# Fitting a minibinder to CutA

How does a small protein grip a surface that mixes acidic side chains, aromatic rings and exposed backbone? Polar groups give up water on binding and need new partners, while nonpolar groups need a close fit. Here an 85-residue minibinder faces this problem on CutA, a divalent-cation tolerance protein from unclassified Euryarchaeota. All structures and binding outcomes below are computed, not measured.

Target: MARQAHIRDLNHPYGDRLNPRKYTSRIMSVVKVTTTLPISWKEFEVGEWAHTFLTEGVVACVQIDKIRSMYYWESRANSEEEWRISITTDISILTQLIQSIESVHPYDTPQIIWSAVNSNENYSKWVKEAIK

Starting binder: MLSRPPPVEARLLLSLETFLEILRNPEARRGLRRARRRAIERARERSGDDDGEFDYDATVTWTDDDGNVRERSISFHVRYPAPRR

Predicted complex (target, then binder):
């Protein structure tokens, strides 16, 4: 059995423990994508912006929260609030999603970062079904 | 280098319907991206002692799936910071 071979069936009736066969070595199809928007936007404007990707059919879920970004620039400490947009999608549509975000992003050099992640099987199936 | 530069913001101003028409067509997306780049370049040409803002108008043209040429007028509201000292 190639990389999907089971190590062993790890099950415990009296406490939670991950079954390695259930959560490991699966094809990572779920991708988390993160970007930010200016704090000067009202929350409803951020929601409308994010909603366009749901309507386009390139994301399963969008989460929005307010964050504080801290960094040094030109030897000065900077601290500012931003909106963080956290997106869950499927790897099959990732390129289109990134292109759509780049096309409508207000920043000239936006942060758009992503990673493939593991998820429970029913959730990854739902994510794939949510994509048009 | 150590952090991202101060952002130039080019906020797109258009209806949801036009938004979706453009996002669903690869040629239209490329046109929008080029227009946004030009708007940002214009902001950099305008930079001076103070923060600034302006509207940048452009058109996006594409051929749809039926072979028809489509054109939509778009506008960006552009904001740029003064150079940091």
């Amino acid at each position: 059995m190639a990389r999907q071979a089971h190590i062993r069936d790890l099950n415990h009736p009296y406490g939670d423990r991950l079954n390695p066969r259930k959560y490991t070595s699966r094809i990572m199809s779920v991708v988390k994508v993160t970007t930010t928007l200016p704090i000067s936007w009202k929350e409803f404007e951020v929601g409308e912006w994010a909603h366009t990707f749901l309507t386009e059919g390139v994301v399963a879920c969008v989460q929005i929260d307010k964050i504080r970004s801290m960094y040094y620039w030109e030897s000065r400490a900077n601290s500012e609030e931003e909106w963080r947009i956290s997106i869950t999608t499927d790897i099959s549509i990732l390129t289109q999603l990134i292109q759509s975000i780049e096309s409508v992003h207000p920043y000239d050099t936006p942060q758009i970062i992503w990673s493939a992640v593991n998820s429970n099987e029913n959730y990854s199936k739902w994510v794939k079904e949510a994509i048009k | 280098m150590l952090s991202r530069p101060p952002p130039v913001e080019a906020r797109l101003l258009l209806s949801l319907e036009t938004f979706l028409e453009i996002l669903r067509n690869p040629e239209a997306r490329r046109g929008l991206r080029r227009a946004r780049r030009r708007a940002i370049e214009r902001a950099r040409e305008r930079s001076g002692d103070d923060d600034g803002e302006f509207d940048y108008d452009a058109t996006v043209t594409w051929t749809d799936d039926d072979g028809n040429v489509r054109e939509r007028s778009i506008s960006f509201h552009v904001r740029y910071p003064a150079p940091r000292r």

Each mutant is built from, and compared with, the parent, meaning the best design so far. Substitutions are always in the binder.

## R11→E and L20→I

Predicted affinity after R11→E and L20→I stands below the parent's. The first reverses a charge in strand 1, and the second moves a side-chain branch in helix 1. Neither design docks convincingly, so contacts cannot explain the difference.

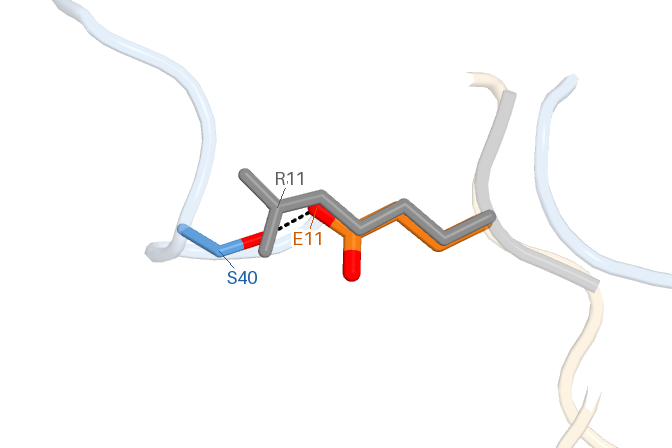
R11→E near target S40, with the old binder laid onto the new pose, the old side chain gray, the new one orange and target residues blue. Dashes in these pictures mark polar contacts in a single prediction; the text counts only contacts that most of the models share.

## R4→P, P5→G and P6→R

Once R4→P, P5→G and P6→R are made, the modelled interaction is strengthened, and a credible pose emerges. In the N-terminal loop, P4 rests on target W73 and the G5 backbone hydrogen-bonds to target Y71, while R6 has no stable partner. Shifting rigid proline and flexible glycine may let the loop follow the aromatic surface. All three carry forward.

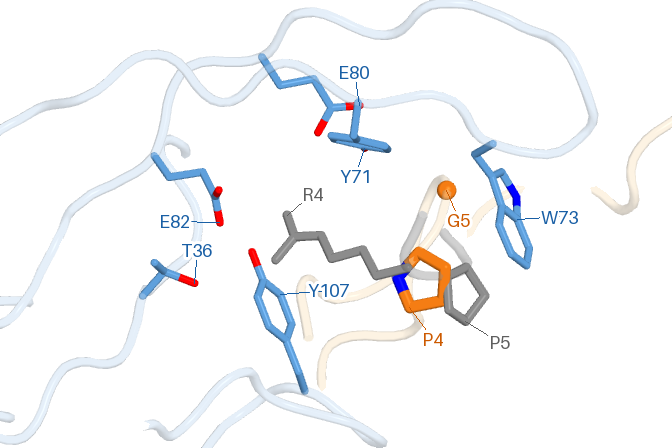
R4→P and P5→G beside target Y71, W73 and Y107.

## L2→I, L20→M and L32→K

Against the parent, L2→I, L20→M and L32→K are at a large predicted disadvantage, with no reliable pose. In the parent, loop residue L2 lies against target Y71, L20 against target T55 and E56, and L32 in helix 2 against target S103. Reshaping or charging these nonpolar contacts could each contribute.

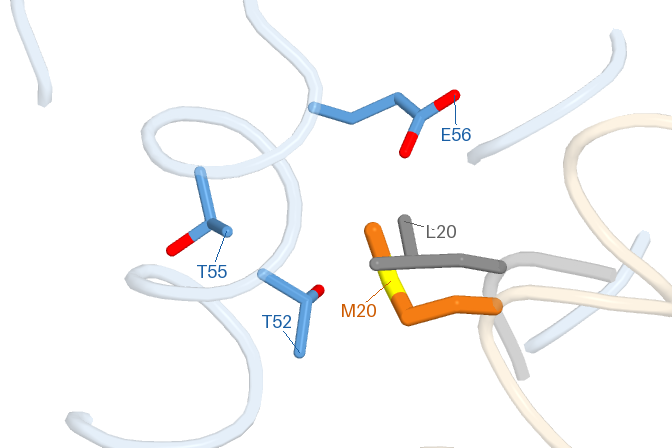
L20→M near target T52, T55 and E56.

## F19→H

Computed affinity after F19→H falls below the parent's, and the docking becomes uncertain. F19, in helix 1, touches target T52 and V104. Histidine's more polar ring is probably a poor match for their methyl groups.

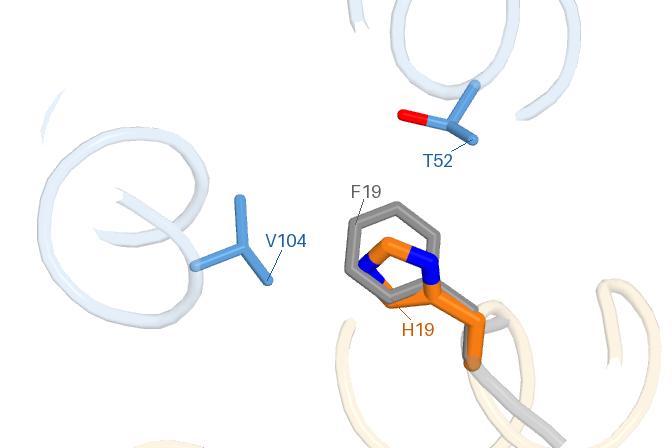
F19→H beside target T52 and V104.

## P81→R

With P81→R, the predicted interaction is greatly strengthened, and this mutant becomes the parent. Neither residue at this C-terminal loop position holds a contact with the target, so the effect appears indirect.

Elsewhere, S3 gains a hydrogen bond to target E80 and R6 a salt bridge to target E82. P4 trades packing on target W73 for a backbone hydrogen bond, while P7 leaves target Y107 and R33 loses a hydrogen bond to target S103. Added positive charge or a freer backbone may help, but the contacts do not reveal the cause.

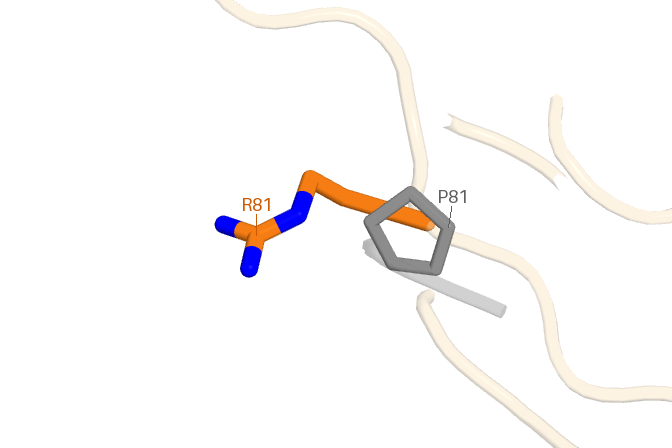
P81→R, with no target residue close enough to draw.

## E9→L and R11→Y

E9→L with R11→Y, versus the parent: the predicted advantage lies heavily with the parent, and the mutant has no dependable pose. In strand 1, E9 touches target P38 and hydrogen-bonds to target W41, while R11 lies along target W41 and forms a salt bridge with target E45. Leucine cannot supply that hydrogen bond, nor tyrosine that charge, which plausibly explains the loss.

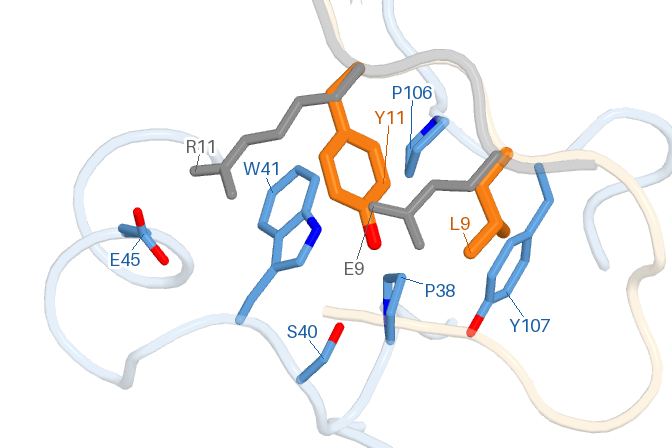
E9→L and R11→Y laid onto the parent's pose, near target P38, W41 and E45.

## G5→I, R33→N and R44→N

Expected affinity after G5→I, R33→N and R44→N sits far below the parent's, with no trustworthy docking. Neutral asparagines remove helix 2's salt bridges, from R33 to target E102 and from R44 to target D108. Isoleucine may also strain the loop where G5 bonds to target Y71. These effects cannot be separated.

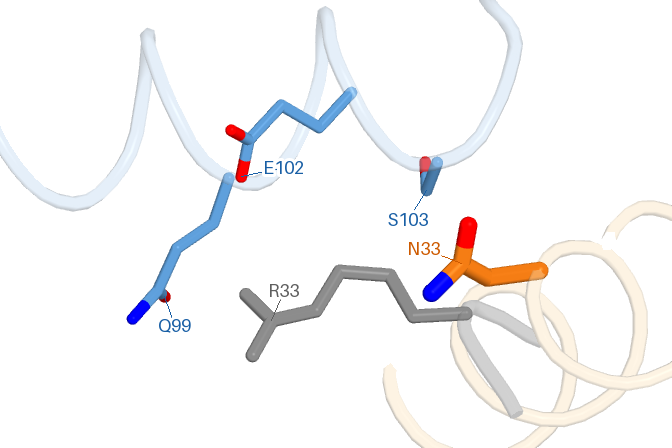
R33→N near target Q99, E102 and S103.

## V8→A, F19→H and L20→M

Once V8→A, F19→H and L20→M are made, the modelled interaction is severely undermined. V8, in strand 1, leans on target D108, whereas A8 only grazes target P106. H19 retains the contacts of F19, and M20 adds target T52 to those of L20.

Helix 2 gains contacts around target E102 and S103, but the N-terminal loop loses its hydrogen bonds to target Y71, W73 and E80. That release may outweigh the gains.

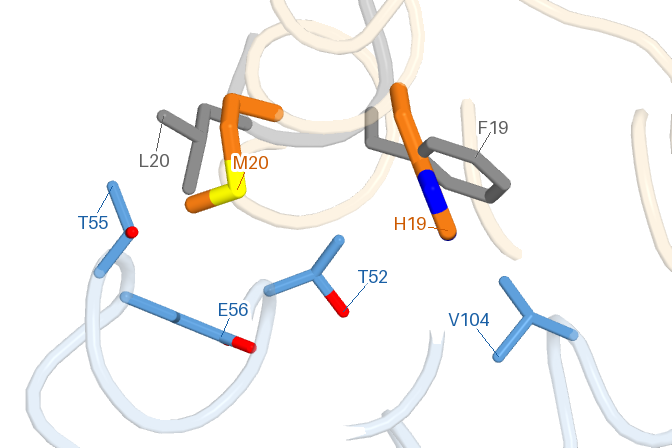
L20→M and F19→H against target T52, T55, E56 and V104.

## E9→D and L20→A

Between the parent and E9→D with L20→A, predicted binding favors the parent. Aspartate keeps the charge but loses the hydrogen bond to target W41, probably through shorter reach. A20 keeps target E56 but loses T55. Nearby, L16 leaves target T52, and new contacts from L23 to target F53 and R24 to target E56 apparently fail to compensate.

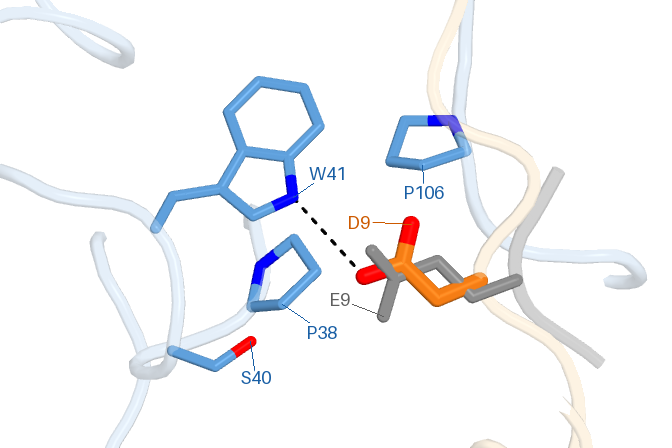
E9→D beside target P38, S40, W41 and P106.

## V8→I and F19→V

Predicted affinity after V8→I and F19→V rises above the parent's, and both are kept. I8 still meets target D108, perhaps more snugly with its extra carbon. V19 merely brushes target T52 and V104, so a ring seems unnecessary here. Either substitution could account for the gain.

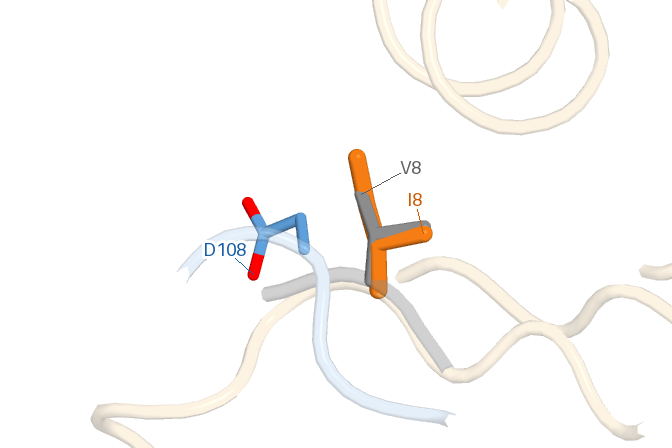
V8→I beside target D108.

## L20→V, N68→V and F76→W

With L20→V, N68→V and F76→W, the computed interaction is strengthened, giving a new parent. V20 adds target T52 to T55 and E56. In strand 3, W76 reaches target V104, which the smaller phenylalanine does not, while position 68 stays off the interface. R24 and R36 gain hydrogen bonds to the target backbone at E56 and E102, respectively. The helices may seat better, though no single substitution can claim the credit.

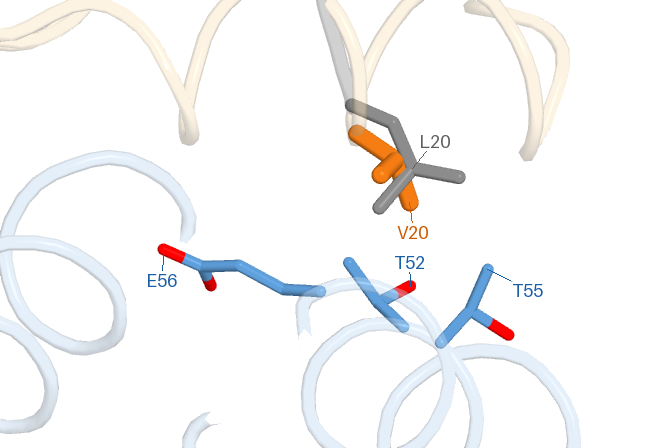
L20→V against target T52, T55 and E56.

## S3→K, A10→M and R11→W

Set against the parent, S3→K, A10→M and R11→W fare far worse in predicted binding and yield no convincing pose. K3 replaces the small hydroxyl that bonds to target E80, and W11 cannot form the salt bridge to target E45. Methionine might also disturb the backbone-to-backbone hydrogen bond between A10 and target P106.

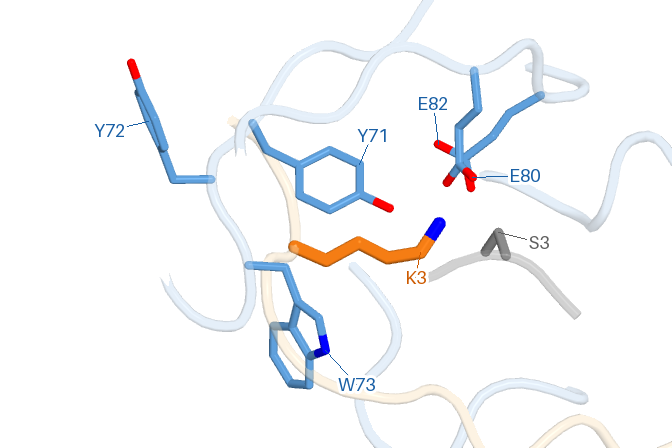
S3→K laid onto the parent's pose, near target Y71, W73, E80 and E82.

## R24→Y, L32→R and R36→H

Modelled affinity after R24→Y, L32→R and R36→H drops far below the parent's, and the pose becomes unreliable. In the parent, R24 of helix 1 hydrogen-bonds to the target backbone at T55 and E56, and R36 of helix 2 does so at E102, H105 and Y107. Rings probably cannot mimic arginine's long reach and spread of donors. R32 also puts charge where leucine meets target S103.

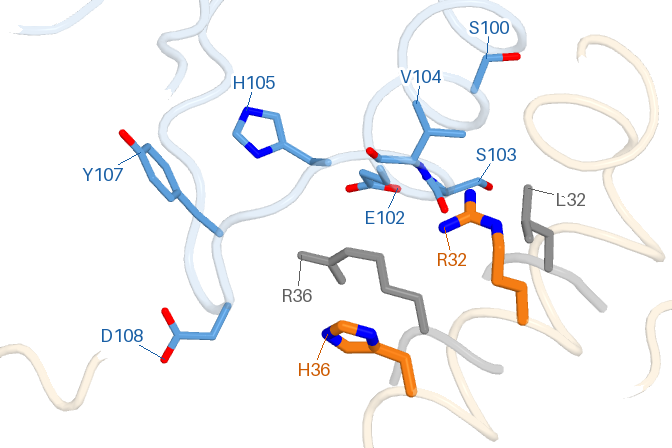
R36→H and L32→R laid onto the parent's pose, near target E102, S103, H105 and Y107.

## A10→I, R24→S and L32→V

Once A10→I, R24→S and L32→V are made, the predicted interaction is undermined. I10 keeps the backbone bond to target P106 and adds contact with target D108, and V32 still meets target S103. Short S24, however, loses arginine's bonds to the target backbone and scarcely reaches E56, making it the likeliest cause. R11 also loses packing on target E45, and R29 its backbone bond to target S103.

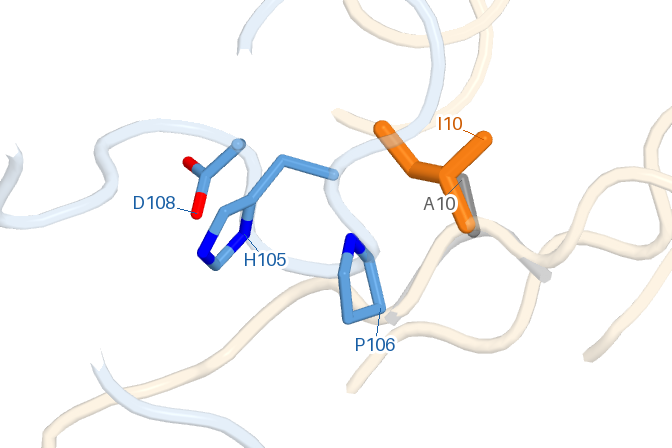
A10→I near target H105, P106 and D108.

## R6→Y and R33→S

R6→Y with R33→S, versus the parent, is roughly a tie in predicted binding, so the parent stays. Y6 still lies on target Y107 but gives up the salt bridge to target E82 and a bond to the backbone of target T109. S33 exchanges the salt bridge to target E102 for a hydrogen bond to target S103.

R36 gains a bond to the backbone of target D108, while I8 and R29 lose contacts. These salt bridges seem replaceable, perhaps because water competes for exposed charges.

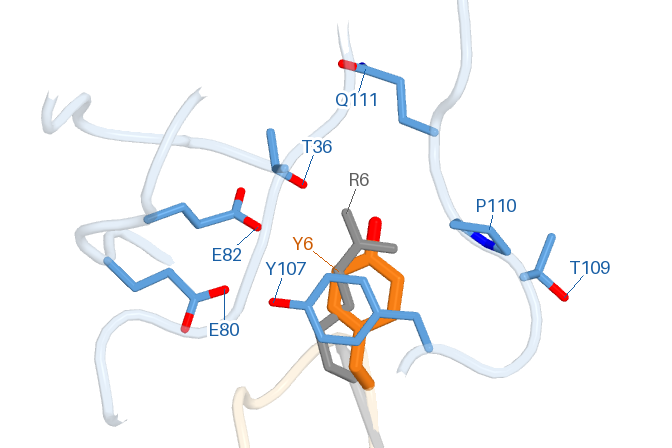
R6→Y near target E82, Y107 and T109.

## V20→F and R36→Y

Expected affinity after V20→F and R36→Y stands far below the parent's. F20 leaves target T55 and reaches F53 and S100. Y36 bonds to the target backbone at Y107 and D108, but no longer at E102 and H105. L16 and V19 gain packing, while L23 loses target E56 and V104, and R6 loses target E82. The rings may displace the helices from a better fit.

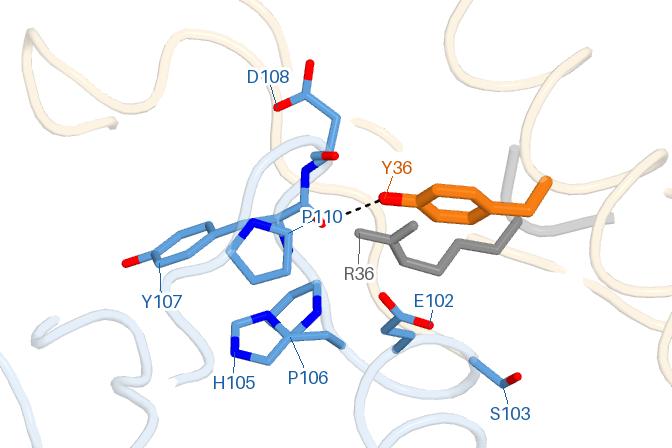
R36→Y near target E102, H105, Y107 and D108.

## What this target wants

The best design carries R4→P, P5→G, P6→R, V8→I, F19→V, L20→V, N68→V, F76→W and P81→R. It has a confidently modelled interface and is predicted to bind far better than the start.

Best binder: MLSPGRPIEARLLLSLETVVEILRNPEARRGLRRARRRAIERARERSGDDDGEFDYDATVTWTDDDGVVRERSISWHVRYRAPRR

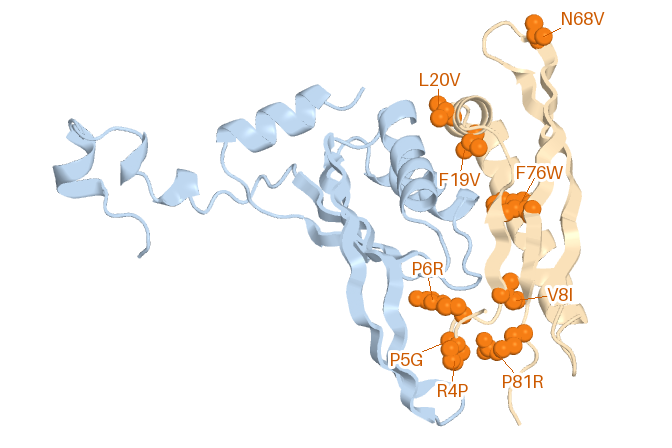
The complex, with CutA pale blue, the binder pale orange and side chains that differ from the start as orange spheres.

The predictions favor an N-terminal loop with binder S3, P4 and G5 hydrogen-bonding to target E80, W73 and Y71. Strand 1 follows with aliphatic I8 at target D108, full-length E9 at W41, the A10 backbone at P106 and positive R11 at E45.

Around target T52, T55 and V104, they favor nonpolar side chains: binder L12, L16, L23, compact V20 and the larger W76. Long hydrogen-bond donors suit binder positions 24 and 36, where arginines engage the target backbone. Binder R44 pairs with target D108, and R81 is favored without a steady contact, whereas the charges at 6 and 33 look negotiable.

The predictions discourage histidine at binder position 19. They also disfavor mutants that replace E9, R11, R24 or R36, or put alanine, methionine or phenylalanine at 20, although those substitutions appear only in combinations and their individual costs remain uncertain.